An exposed strand flanked by helices poses a mixed chemical problem: a binder has to cover greasy side chains without leaving the backbone groups and charges among them short of partners. Here that surface belongs to a bacterial polymerase beta nucleotidyltransferase domain-containing protein, and the binder is a 118-residue nanobody.

Target: MNLLKYKKANIIVNRIIRGYKPEKVIVFGSYARGDIHQGSDLDLVIIKNTKKKFLKRMDEVLELCDGEIAVGPLIYTQEEFDRMLSEGNDFLETVVKEGIVVYER

Starting nanobody: QVQLQESGGGLVQPGGSLRLSCAASGFTFTMYDMSWVRQAPGEGREWVSSIIGPPSITYYADSVKGRFTIARDNVKNTLYLLMDSLKSDDTAVYYCARRVIFSGYMSWGQGTQVTVSS

Predicted complex (target, then binder):
Amino acid sequence: MNLLKYKKANIIVNRIIRGYKPEKVIVFGSYARGDIHQGSDLDLVIIKNTKKKFLKRMDEVLELCDGEIAVGPLIYTQEEFDRMLSEGNDFLETVVKEGIVVYER
Amino acid sequence: QVQLQESGGGLVQPGGSLRLSCAASGFTFTMYDMSWVRQAPGEGREWVSSIIGPPSITYYADSVKGRFTIARDNVKNTLYLLMDSLKSDDTAVYYCARRVIFSGYMSWGQGTQVTVSS
């Protein structure tokens, strides 16, 4: 419901879902907290089963974005996400604590 | 596997109160928006209330606003619906649901019956 209030963010997430076809999309940061101001990034962790390099995944997602809002996408495979979390990755621990799953295939 | 189990329903007189609980397991509870939905005899399912995001933001259907309170306990992985000033129109089976915005409702419990005597 918080994300649904932000029409531009909603449109971009839908474009990512349709064009990138991820397994899961997690919103975190300002949008998850409801602390949105001008210049806030739409921060996403995206789960996608892919063999492409990390930066190539980011390029593919950003090509679906329209540039109207800043998008910060990070794309992991499920295996990478689980492994990094089990190893105590501070960033992903924060994402799990504060993020909201907004799409699941 | 995702499991949702509602409890706390029963028979009450008009003006009475109930607390519904929904025990959640099989998923990371804190990462999902949660809702209560009800179904009265012979009717479709009606959205009652949702609790979304951190910080938690609560929403209510107009028919229950001011009388019902949704809450979650992320330590116990439990969703609650506190119902006050119950009316005969509140008679229904109440379901908790895990909601994923772009996927719709993902999972439902078995429901708990609330009956407000007329």

All structures and binding effects here come from computation rather than experiment. Numbering is sequential along each chain and follows no antibody scheme. Swaps are always in the binder, and each mutant is built on and compared with the baseline, the best design so far.

S103L replaces a CDR3 serine that hydrogen-bonds to the backbone of target Glu104. For this mutant, we'd expect binding to be far weaker than the baseline's. No reliable pose emerges, perhaps because leucine adds bulk and has no hydroxyl to offer.

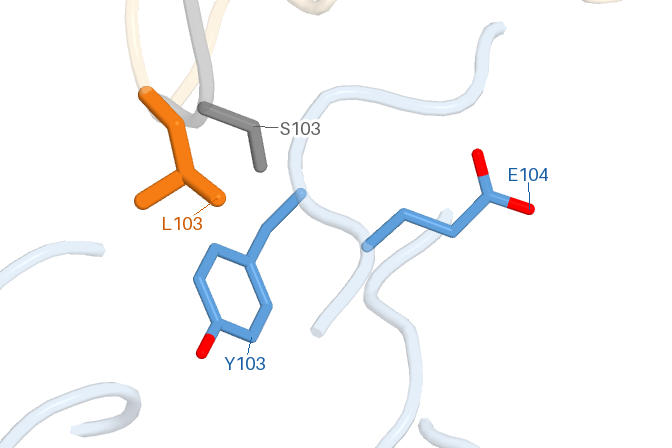
S103L on the baseline's pose, with the old side chain gray, the new one orange, and target Tyr103 and Glu104 blue. Dashes in these pictures mark polar contacts in a single prediction; the description keeps to bonds found in a majority of the models.

V100D puts an acid in place of a CDR3 valine resting against target Val101, Val102 and Tyr103. The swap is predicted to leave the nanobody much less able to bind. Its placement becomes uncertain; burying a charge against this nonpolar stretch is probably costly.

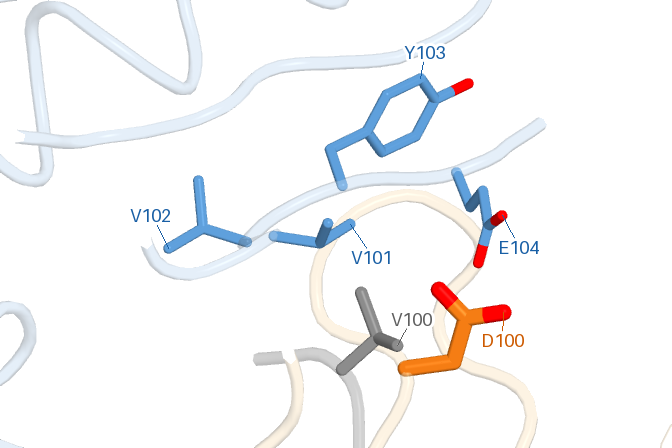
V100D on the baseline's pose, with target Val101 through Glu104.

D33L and R99I remove two charges: binder Asp33 grazes target Met1 and Ile100, and binder Arg99 grazes target Leu4. Together they seem to hurt predicted binding badly. The complex is poorly defined, and such faint original contacts don't explain why.

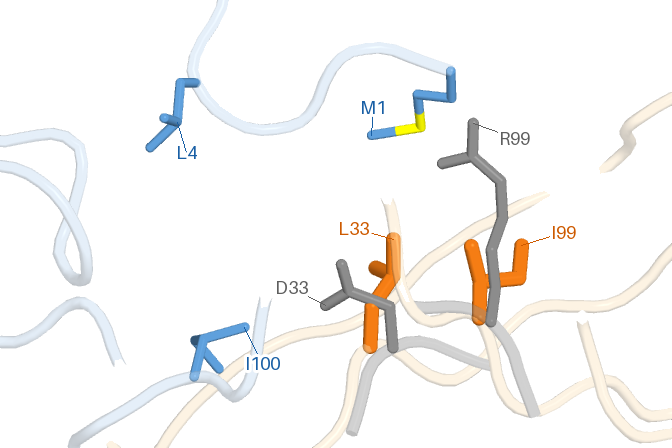
D33L and R99I with target Met1, Leu4 and Ile100.

V100I enlarges the valine on the target strand, while F102H replaces a ring nestled among target Leu3, Asn10, Val13, Asn14, Ile17, Val102 and Tyr103. Modelled binding deteriorates sharply versus the baseline, with no dependable pose. Polar histidine may suit that largely greasy pocket poorly, though neither swap is tested alone.

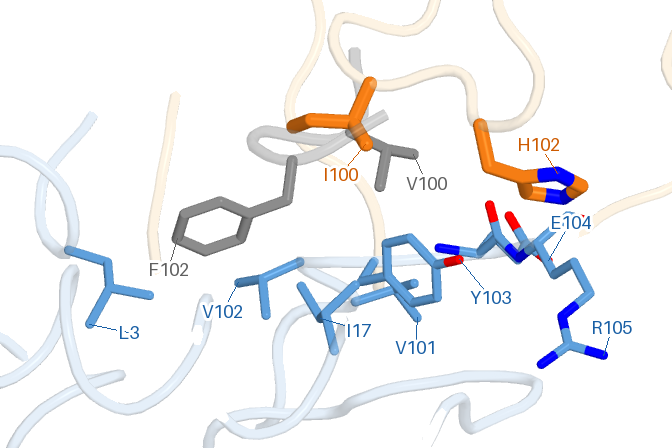
V100I and F102H on the baseline's pose, with target Leu3, Ile17, Val102 and Tyr103.

M31W alters a CDR1 methionine that lies against target Ile26, Val96 and Val101 and pairs its backbone with the last. We'd expect much weaker binding from this mutant. It finds no convincing position, plausibly because a rigid indole is too large for the space.

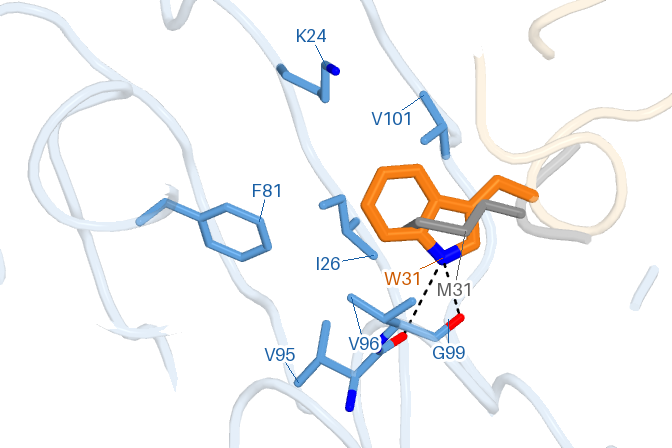
M31W with target Ile26, Phe81, Val96 and Val101.

R98Y exchanges the CDR3 arginine that forms a salt bridge with target Glu104. This is predicted to leave the binder far less able to hold the target. New contacts can't be assigned, but the missing positive charge is the likely cause.

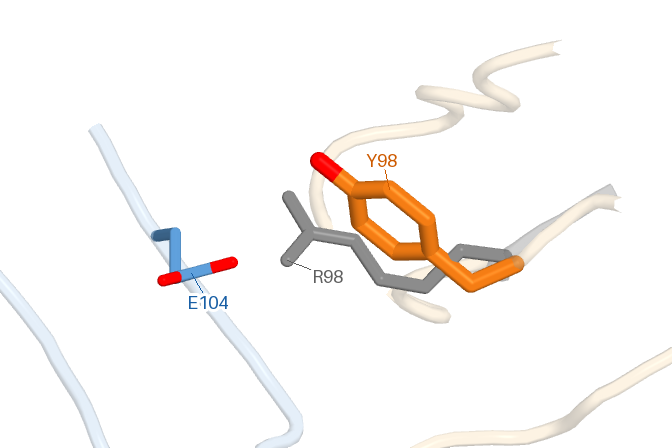
R98Y with target Glu104.

D33E lengthens the CDR1 acid that brushes target Met1 and Ile100. The swap seems to help predicted binding and joins the baseline. Binder Glu33 makes no lasting contact itself, but binder Ile52 takes over from Pro54 against target Ile100, and binder Ile101 reaches target Val102. The benefit may be indirect, through a resettling of the loops.

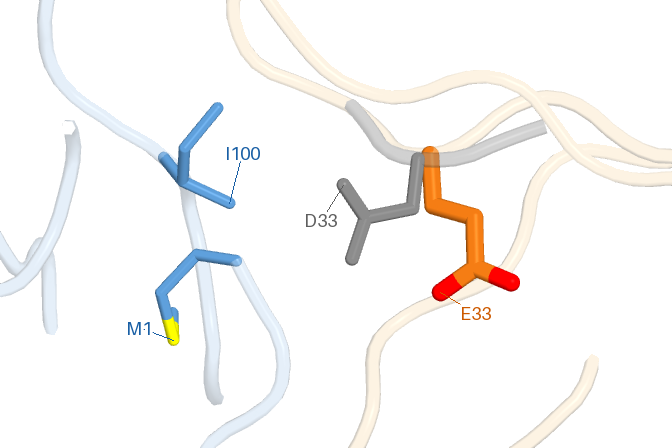
D33E with target Met1 and Ile100.

M31F puts a ring where methionine now touches target Ile26, Val96, Gly99 and Val101. Computed binding deteriorates versus the baseline. The phenylalanine keeps those contacts and the backbone bond and adds target Phe81 and Val95, while binder Thr30 gains a hydrogen bond to the backbone of target Val96. The extra contacts don't explain the decline; flexible methionine may simply fit with less strain.

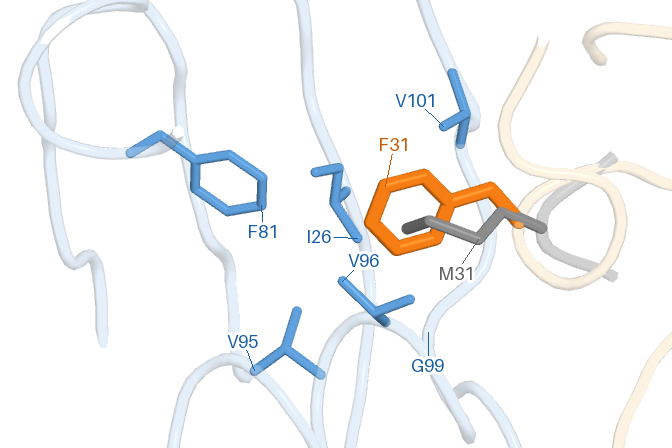
M31F with target Ile26, Phe81, Val95, Val96 and Val101.

I57L, at a CDR2 position with no regular target partner, comes with R98Y, at the salt bridge to target Glu104. For this pair, we'd expect binding to be weaker than the baseline's. Neither new side chain holds a contact, and binder Ile101 loses target Val102. The broken bridge is again the main suspect.

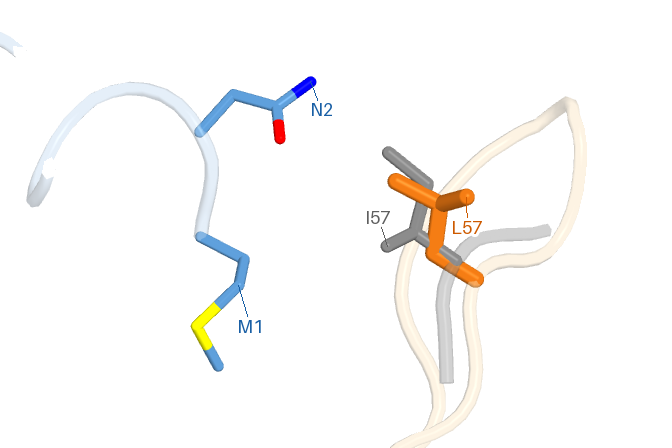
I57L with target Met1 and Asn2.

Y32F takes the hydroxyl off a CDR1 tyrosine that leans on target Val101 and Glu104 and hydrogen-bonds to the latter. The mutant is predicted to be much less able to bind. The ring keeps both neighbours but the bond goes, and binder Ile52, Val100 and Ile101 lose packing too, suggesting that the hydroxyl steadies the wider interface.

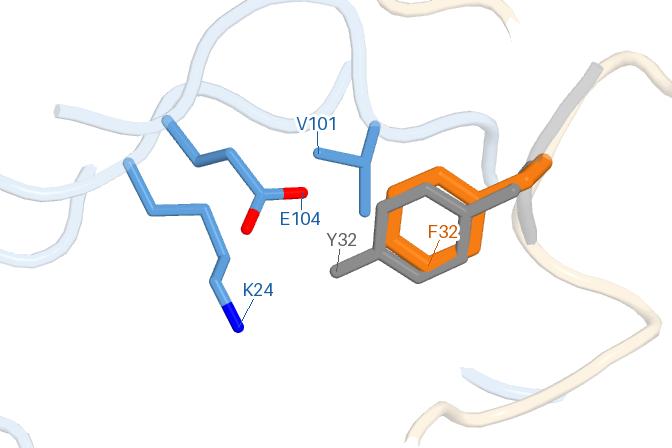
Y32F with target Lys24, Val101 and Glu104.

Y32F with V100I changes both that tyrosine and the valine lying along target Val101 to Tyr103. The combination seems to hurt modelled binding greatly. Binder Phe32 touches only target Val101, the new isoleucine shifts to target Val102 through Glu104, and binder Ile52 loses target Ile100. Added bulk apparently can't replace the hydrogen bond.

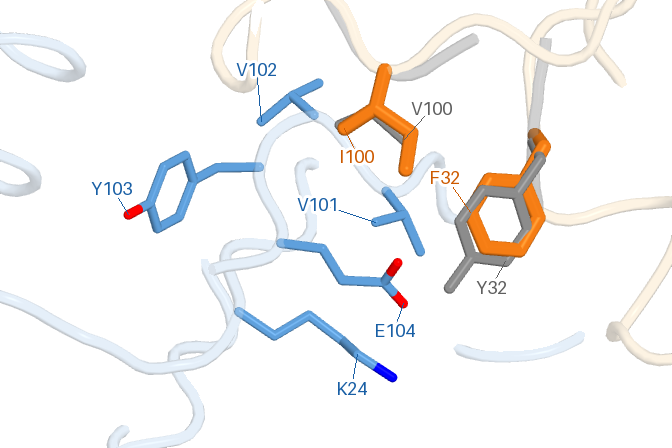
Y32F and V100I with target Lys24 and Val101 through Glu104.

P54I replaces a CDR2 proline that only skims target Lys97 and Glu98. Predicted binding improves, and this mutant becomes the baseline. The isoleucine merely brushes target Lys97, while binder Ile101 picks up target Leu3. Local contacts explain little, though removing proline may let the loop relax.

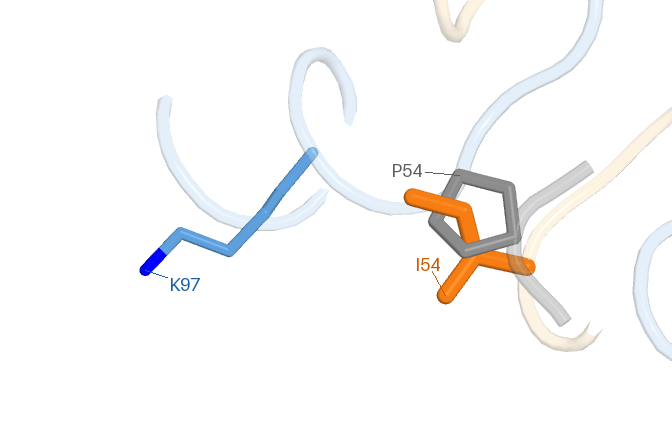
P54I with target Lys97.

Y32T and I101V shorten the tyrosine bonded to target Glu104 and the isoleucine covering target Leu3, Leu4 and Val102. Here we'd expect far weaker binding than the baseline's. No trustworthy arrangement results. Threonine's hydroxyl probably falls short of the glutamate, but either swap could be responsible.

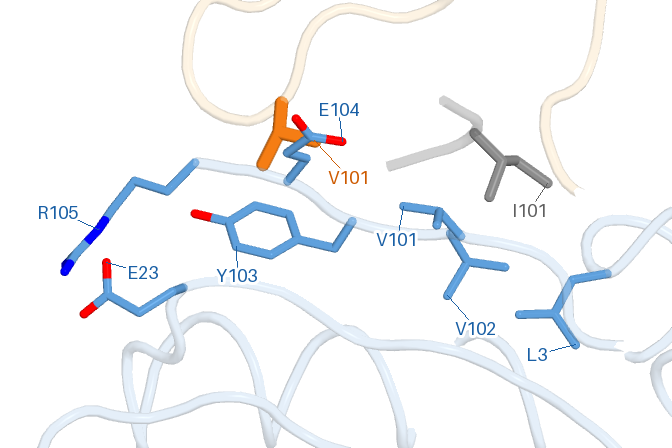
I101V on the baseline's pose, with target Leu3 and Val101 through Arg105.

Y32A and F102L remove two rings, one beside target Val101 and Glu104, the other between the target's strand and its Asn10 to Ile17 helix. The nanobody is predicted to be far less able to bind. It has no settled pose, plausibly from lost aromatic packing and a lost hydrogen bond, in unknown shares.

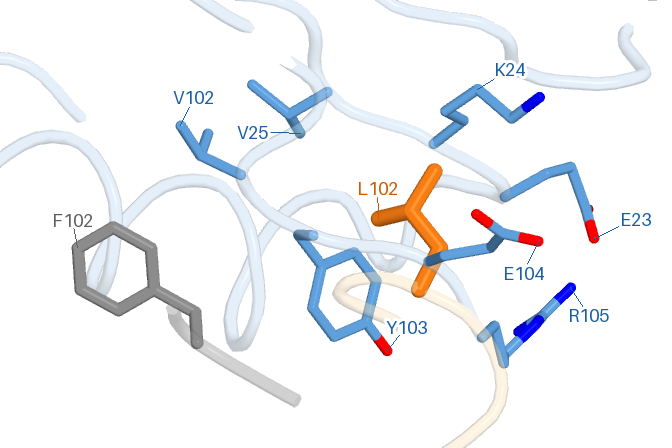
F102L on the baseline's pose, with target Lys24, Val25, Val102 and Tyr103.

R98A trims the arginine paired with target Glu104 to a methyl group. This seems to hurt computed binding severely, and the docking becomes unclear. Since small alanine and large tyrosine both fare poorly, charge and reach look more important than crowding.

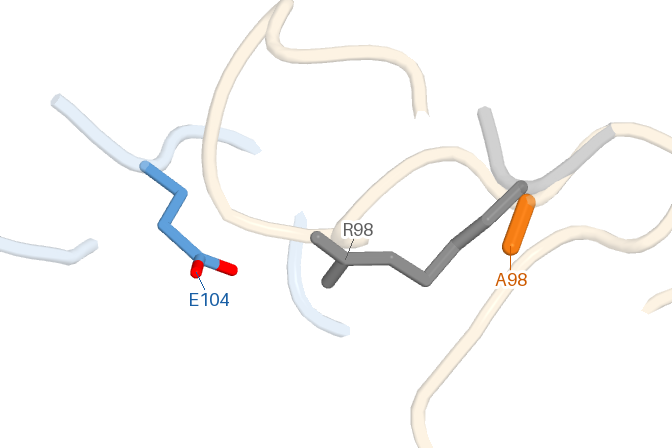
R98A on the baseline's pose, with target Glu104.

T30G removes a CDR1 side chain at the fringe of target Val96, Lys97, Gly99 and Ile100. Predicted binding holds about steady, so the baseline stays. Glycine just grazes target Gly99, and threonine's light contacts apparently contribute little.

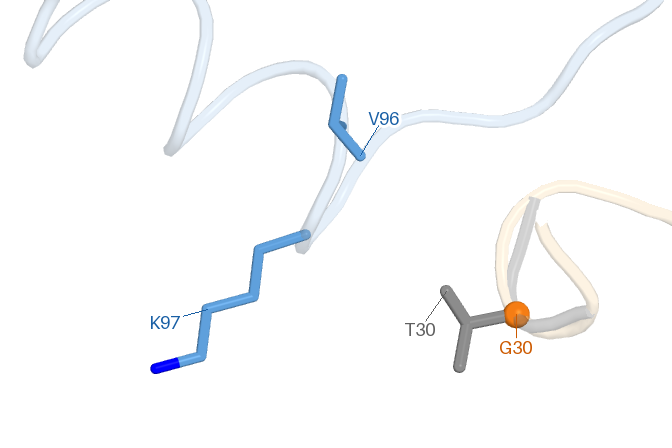
T30G with target Val96 and Lys97.

T30G with P55N combines that fringe swap with one at a CDR2 proline that now has no consistent target contact. For this mutant, we'd expect binding to be stronger than the baseline's, and both swaps are kept. Binder Asn55 hydrogen-bonds to the backbone of target Arg33, binder Ile54 settles against target Lys97 and Glu98, and the glycine again grazes target Gly99. As T30G alone is about neutral, P55N probably supplies the gain.

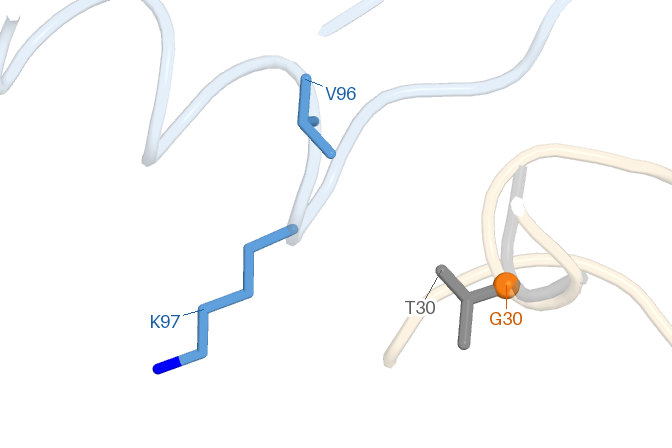
T30G, from the paired swaps, with target Val96 and Lys97.

Y32W and R98L change both side chains that bond to the carboxylate of target Glu104. They are predicted to leave the binder much less able to bind, and no clear pose remains. Leucine can't form a salt bridge and tryptophan may not match tyrosine's geometry, though their effects can't be separated.

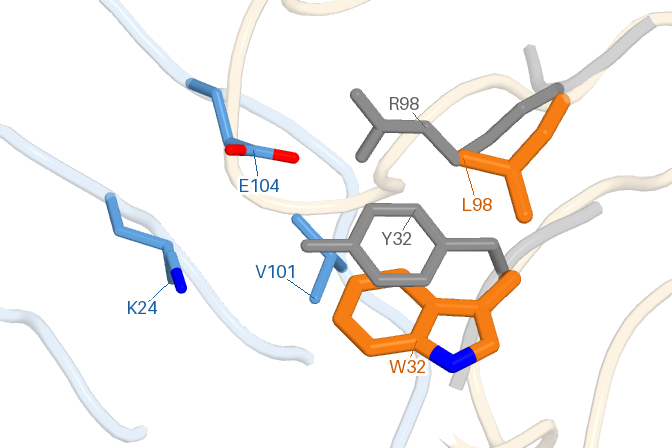
Y32W and R98L on the baseline's pose, with target Lys24, Val101 and Glu104.

The best design of the series carries T30G, D33E, P54I and P55N. Its predicted binding is far better than the start's, and its interface is modelled with confidence.

Final nanobody: QVQLQESGGGLVQPGGSLRLSCAASGFTFGMYEMSWVRQAPGEGREWVSSIIGINSITYYADSVKGRFTIARDNVKNTLYLLMDSLKSDDTAVYYCARRVIFSGYMSWGQGTQVTVSS

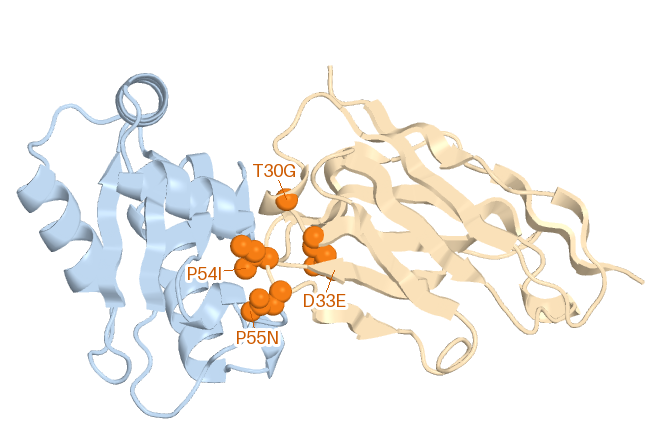
The final complex, with the target pale blue, the binder pale orange and the side chains that differ from the start as orange spheres.

The predictions favor a binder that grips the target strand from CDR1 and CDR3, with the backbones of binder Met31 and Phe102 bonded to target Val101 and Val102 respectively. Around target Glu104 they favor a polar set: the hydroxyl of binder Tyr32, the charge of binder Arg98 and a small hydrogen-bonding serine at binder 103. For packing, they prefer a flexible methionine at binder 31 and the nonpolar run of binder Val100, Ile101 and Phe102, though the last two are varied only in combinations. At the rim, they favor glutamate at binder 33, isoleucine at 54 and an asparagine at 55 that reaches the target backbone, while binder 30 accepts threonine or glycine. They weigh against aromatic rings at binder 31, an acid at 100, leucine at 103, and any swap that deprives target Glu104 of its polar partners.